# Nanobody swaps against a PilZ domain-containing protein

The target was a PilZ domain-containing protein from Erythrobacteraceae.

Target sequence: MARGKMEKTTPPIGGMCEMEGRRVPVALRDLTAEGCSAEADCDWECDADFLQLKIADSIEINGRVLQHKGRRAAIRFFGQLHPAAIERLAAQAA

Starting nanobody, numbered sequentially like the target: QVQLQESGGGLVQAGGSLRLSCAASGNTSIIKGRGWYRQAPGKEREFVAAITRKDYTYYADSVKGRFTISRDNAKNTVYLQMNSLKPEDTAVYYCASMDLDYWGQGTQVTVSS

All structures and effects on binding here were predicted by a model, not measured.

## K32Y + K54L + Y58F

Binder Lys32 in CDR1 rested against target Asp49. In CDR2, Lys54 formed a salt bridge with target Glu20, while Tyr58 contacted target Met19, Phe50 and Gln52 and hydrogen-bonded to the Glu20 backbone. With these swaps, the binder was expected to bind far less tightly. It could not be placed reliably, perhaps because it had lost a hydroxyl and two positive charges beside acidic target residues.

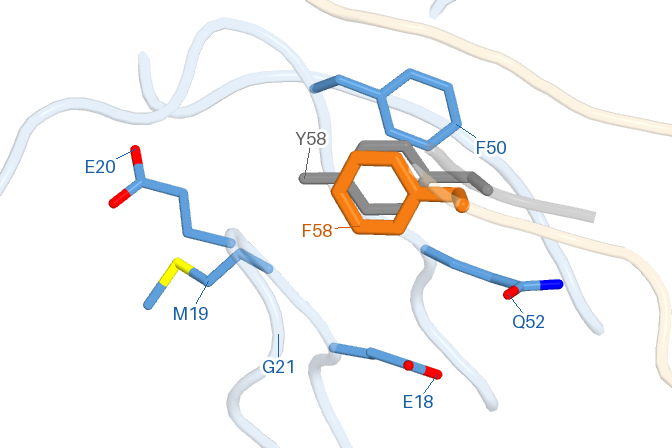
Y58F near target Met19, Glu20, Phe50 and Gln52, with the old side chain gray, the new one orange and target residues blue. Each close-up shows one of several predicted models, with close polar atoms joined by dashes; the text counts only contacts that most of the models share.

## T52Y + Y56H + Y58V

Alongside Tyr58 in CDR2, binder Thr52 grazed target Phe50 and Tyr56 lay against target Glu20. In the presence of these swaps, predicted binding appeared diminished. The candidate's placement was uncertain, but valine could hardly have matched the reach or hydrogen bonding of Tyr58.

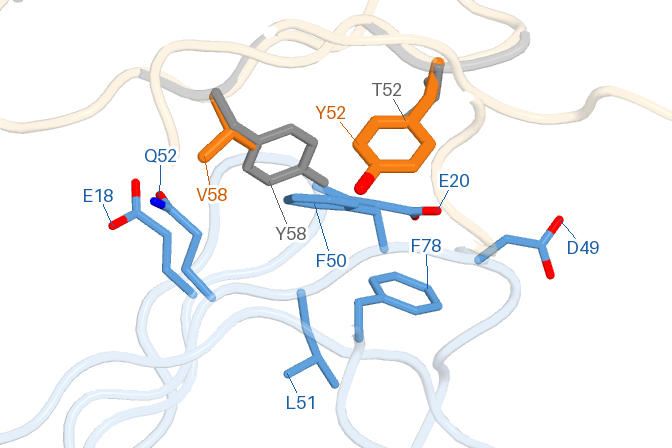
Y58V and T52Y, overlaid on the parent's pose, near target Glu20, Phe50 and Gln52.

## K54R + Y58W

Binder Lys54 and Tyr58 both engaged target Glu20, through its charge and its backbone respectively. Edited this way, the binder was predicted to bind much less strongly. No dependable pose emerged. Arginine preserved the charge, so the bulkier, hydroxyl-free tryptophan was the likelier cause.

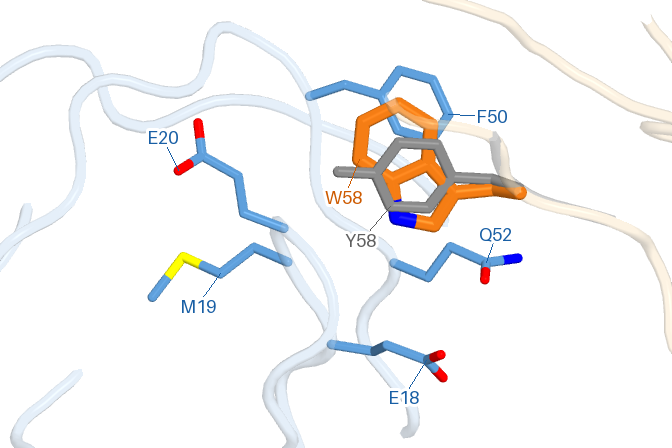
Y58W, overlaid on the parent's pose, near target Met19, Glu20, Phe50 and Gln52.

## T52A + Y58H + L100M

Binder Thr52 and Tyr58 both met target Phe50, and Leu100 in CDR3 leaned on target Phe78. With these swaps, the binder was expected to bind less tightly. Its position was unresolved, though the shorter histidine might have fallen short of the target backbone that Tyr58 reached.

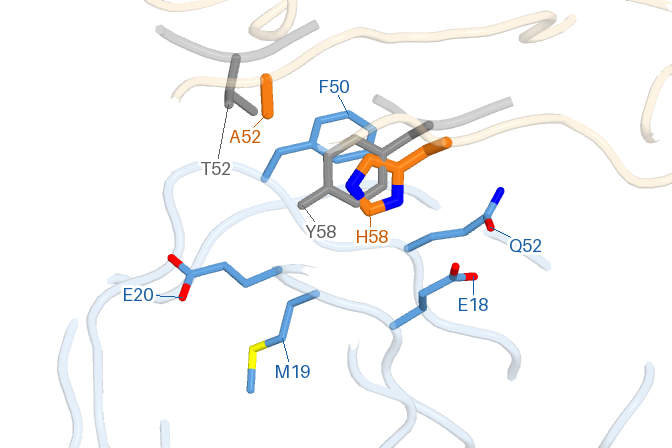
Y58H and T52A near target Glu20, Phe50 and Gln52.

## Y58T + Y59I

Binder Tyr58 spanned several target residues, whereas its CDR2 neighbor Tyr59 only brushed target Gln52. Predicted binding appeared greatly diminished after these swaps. The model settled on no clear arrangement. Threonine retained a hydroxyl, but probably on too short a side chain to substitute for tyrosine.

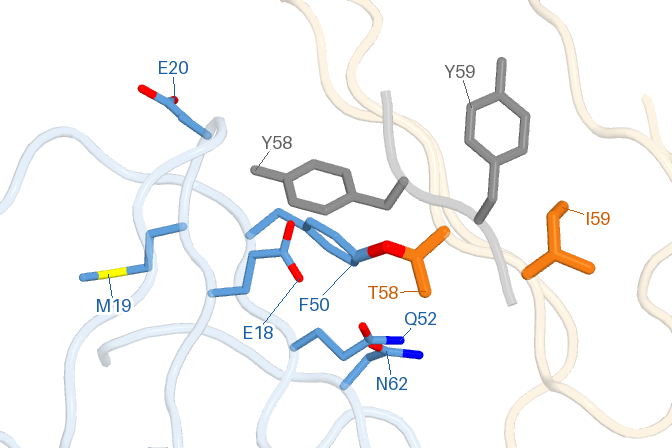
Y58T and Y59I near target Glu20, Phe50, Gln52 and Asn62.

## T52S + Y58W

This candidate trimmed binder Thr52, at the edge of target Phe50, and enlarged Tyr58, which lay against the same ring. It was predicted to bind much less strongly, and again lacked a trustworthy pose. Tryptophan had now fared badly beside two conservative swaps, suggesting that aromatic bulk could not replace Tyr58.

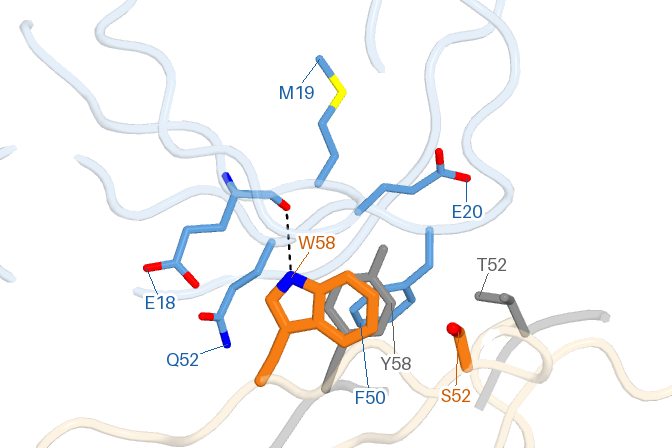
Y58W and T52S near target Met19, Glu20 and Phe50.

## Y58F + Y59H

These swaps took the hydroxyl from binder Tyr58, which hydrogen-bonded to the target Glu20 backbone, and changed the ring of Tyr59 beside target Gln52. The binder was expected to bind less tightly. No reliable contacts could be read. Losing the hydrogen bond was a plausible cause, although Y59H might have contributed.

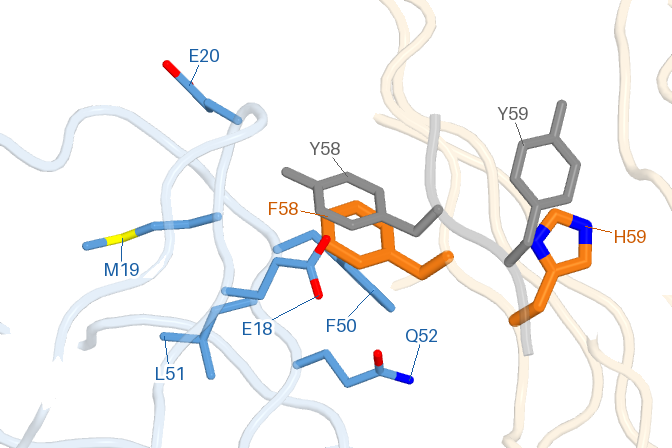
Y58F and Y59H near target Glu20, Phe50 and Gln52.

## G33A + M98F

Binder Gly33 in CDR1 had no consistent target contact, and Met98 in CDR3 lay against target Phe50. In the presence of these swaps, predicted binding appeared enhanced, and the candidate became the parent sequence.

Ala33 now touched target Phe50, while Phe98 contacted both Phe50 and Phe78. Binder Tyr58 gained a hydrogen bond to the target Phe50 backbone, and Asp99 and Leu100 lost contact with target Phe78. The added methyl and ring probably covered this aromatic patch more snugly, though their effects could not be separated.

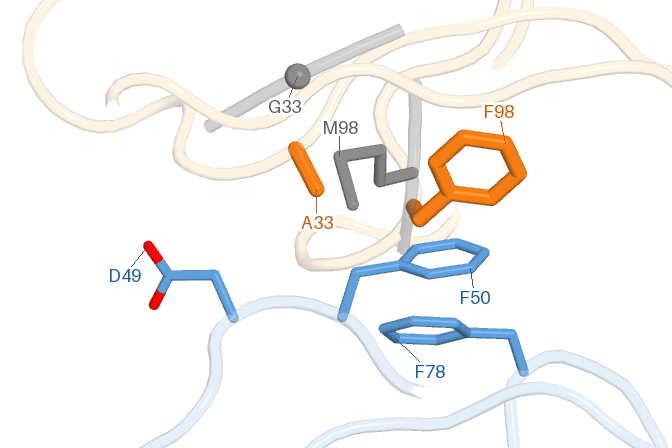
M98F and G33A near target Asp49, Phe50 and Phe78.

## Y56F + Y58H

In the new parent sequence, Tyr56 lay against target Glu20, and Tyr58 hydrogen-bonded to the target backbone at Glu20 and Phe50. Edited this way, the binder was predicted to bind less strongly.

Phe56 kept the Glu20 contact. His58 still touched target Phe50 and Gln52 and hydrogen-bonded to Gln52, but lost Met19 and both backbone bonds. The new bond apparently did not make up for them.

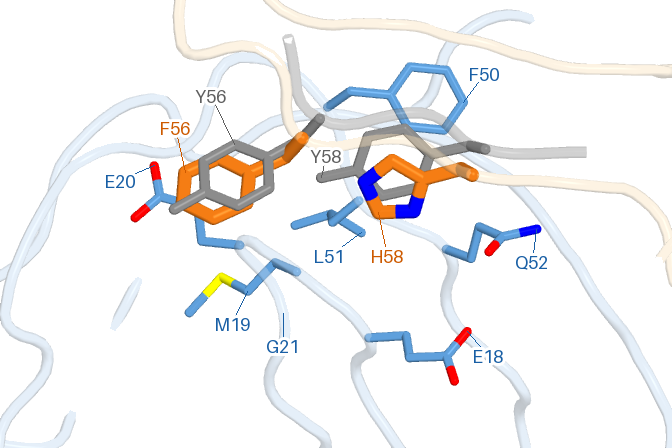
Y58H and Y56F near target Met19, Glu20, Phe50 and Gln52.

## Y56R + Y59G + F98S

Binder Tyr56 touched target Glu20, the Tyr59 backbone hydrogen-bonded to target Gln52, and Phe98 bridged target Phe50 and Phe78. With these swaps, the binder was expected to bind far less tightly.

Gly59 kept the backbone bond, and Arg56 formed a salt bridge with Glu20, but binder Lys54 lost its own. Ser98 reached only Phe50. Binder Ala33 lost its Phe50 contact, while Asp99 and Leu100 returned to Phe78. The candidate seemed to have exchanged one salt bridge for another while giving up valuable aromatic packing.

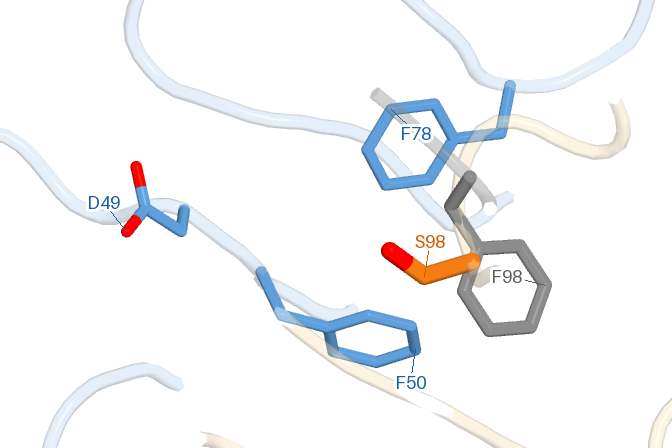
F98S near target Asp49, Phe50 and Phe78.

## A50L + K54R + L100K

Binder Ala50 in CDR2 touched target Phe50, Lys54 paired with target Glu20, and Leu100 no longer had a consistent contact. Predicted binding appeared enhanced with these swaps, and this candidate became the parent sequence.

The pose shifted. Leu50 reached both target Phe50 and Phe78, and Arg54 kept the salt bridge while adding a hydrogen bond to the target Asp47 backbone. Lys100 made no lasting contact. Binder Lys32 moved away from the like charge of target Arg64, gaining a salt bridge with Asp49 and contact with Phe50. The binder's framework Phe47 moved from target Phe50 to Phe78. Fuller hydrophobic packing and better charge pairing probably both helped, but no swap was isolated.

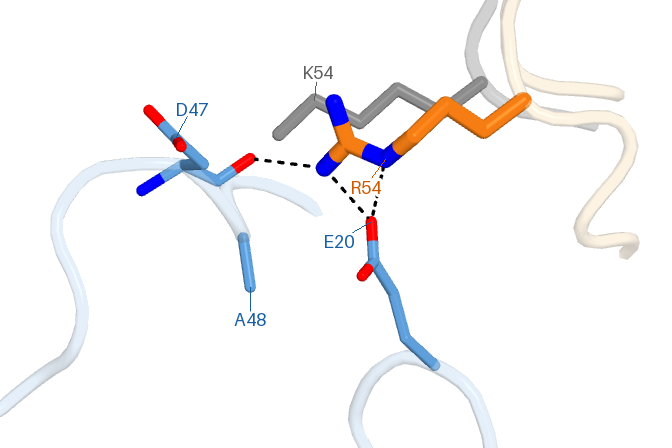
K54R near target Glu20, Asp47 and Ala48.

## R54N + Y58F

Binder Arg54 held target Glu20 and Asp47, while Tyr58 contacted target Phe50 and Leu51 and made its two backbone hydrogen bonds. After these swaps, the binder was predicted to bind much less strongly.

Asn54 merely grazed Glu20. Phe58 kept the packing but neither hydrogen bond. Because the ring's contacts survived, the lost polar interactions at the two positions were the likely explanation.

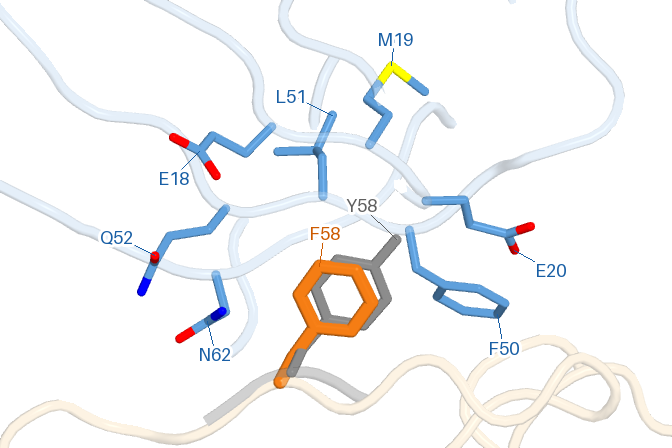
Y58F near target Glu20, Phe50 and Leu51.

## T52G + F98Y + D99L

Binder Thr52, Phe98 and Asp99 all now lay against target Phe50, with Phe98 also on Phe78. With these swaps, the binder was expected to bind far less tightly. Its placement became unreliable. Glycine might have left a gap, or the added hydroxyl might have suited the nonpolar patch poorly.

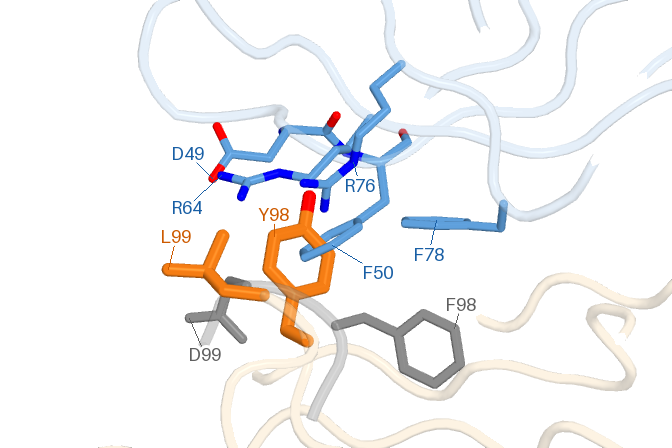
F98Y and D99L, overlaid on the parent's pose, near target Asp49, Phe50, Arg64 and Phe78.

## L50M + Y58N + Y59L

Binder Leu50 contacted both target phenylalanines, Tyr58 bonded to the target backbone, and the Tyr59 backbone hydrogen-bonded to target Gln52 and Asn62. Predicted binding appeared sharply diminished in this candidate. No convincing pose was found. Asparagine's lack of a ring and shorter reach offered one explanation, consistent with the earlier Tyr58 swaps.

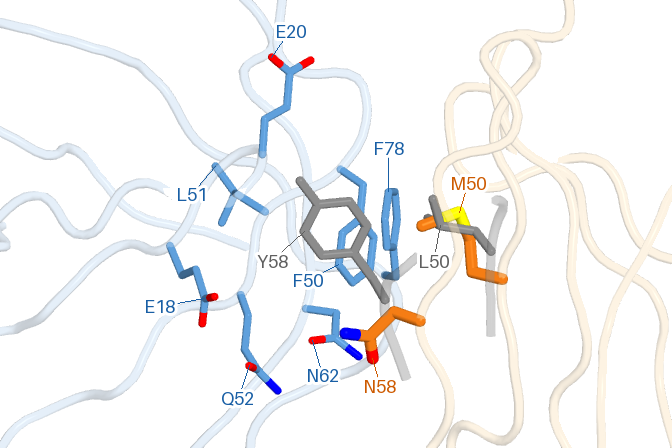
Y58N and L50M near target Glu20, Phe50, Leu51 and Phe78.

## L50P + Y56R + D99R

Binder Leu50 and Asp99 flanked target Phe50, and Tyr56 rested on target Glu20. Edited this way, the binder was predicted to bind much less strongly. The model could not position it with confidence. Proline might have distorted the binder's strand, and Arg99 might have been repelled by target Arg64.

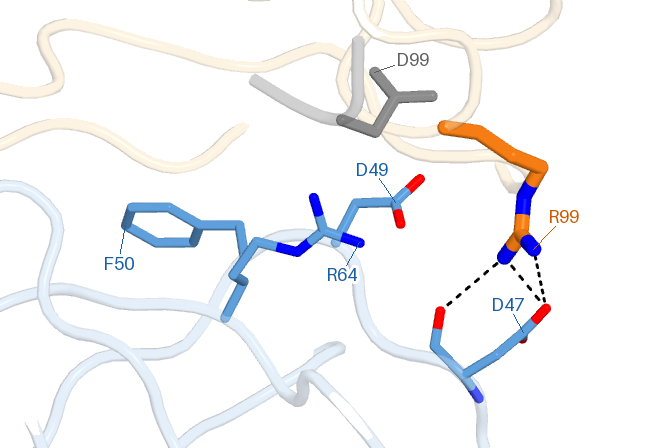
D99R near target Asp47, Asp49, Phe50 and Arg64.

## K32N + T52N

Binder Lys32 formed a salt bridge with target Asp49, and both it and Thr52 touched target Phe50. With these swaps, the binder was expected to bind far less tightly. The pose was again uncertain. Asparagine could not supply the charge, and the two amides were probably poorer neighbors for an aromatic ring.

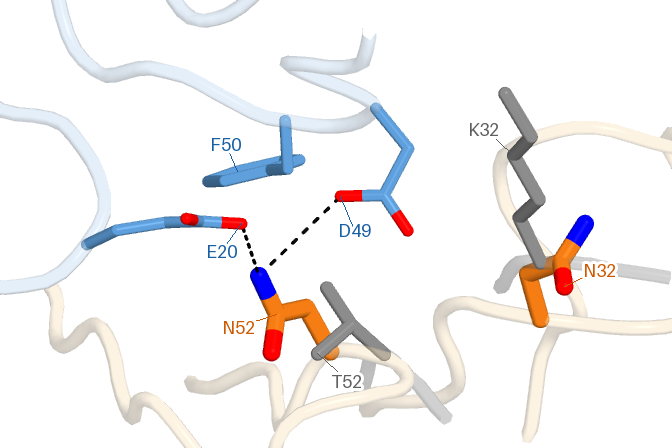
T52N and K32N near target Glu20, Asp49 and Phe50.

## The final design and what the predictions favored

The best design carried G33A + A50L + K54R + M98F + L100K. It was predicted to bind far more strongly than the starting nanobody, with moderate confidence in the interface.

Final sequence: QVQLQESGGGLVQAGGSLRLSCAASGNTSIIKARGWYRQAPGKEREFVALITRRDYTYYADSVKGRFTISRDNAKNTVYLQMNSLKPEDTAVYYCASFDKDYWGQGTQVTVSS

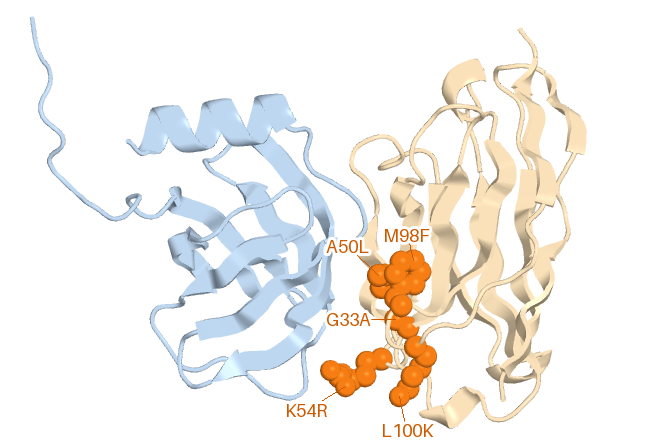
The final complex, with the target pale blue, the binder pale orange and side chains that differ from the start as orange spheres.

The predictions favored nonpolar coverage of target Phe50 and Phe78. Binder Leu50 and Phe98 spanned both, supported by Ala33 and Thr52 on Phe50 and by Phe47 on Phe78. Around that patch, they favored long, positive side chains facing target acids: Lys32 for Asp49, and Arg54 for Glu20 and the Asp47 backbone. Binder Lys64 also paired with target Glu60, although binder Asp61 remained close to that like charge.

At binder position 58, the predictions favored tyrosine, whose ring and hydroxyl combined packing with bonds to the target backbone. Every candidate that replaced it fared worse, though always with other swaps present. With the same caveat, they argued against changing Thr52 or Tyr56, removing the positive charge at 32 or 54, and putting a hydroxyl-bearing side chain at 98.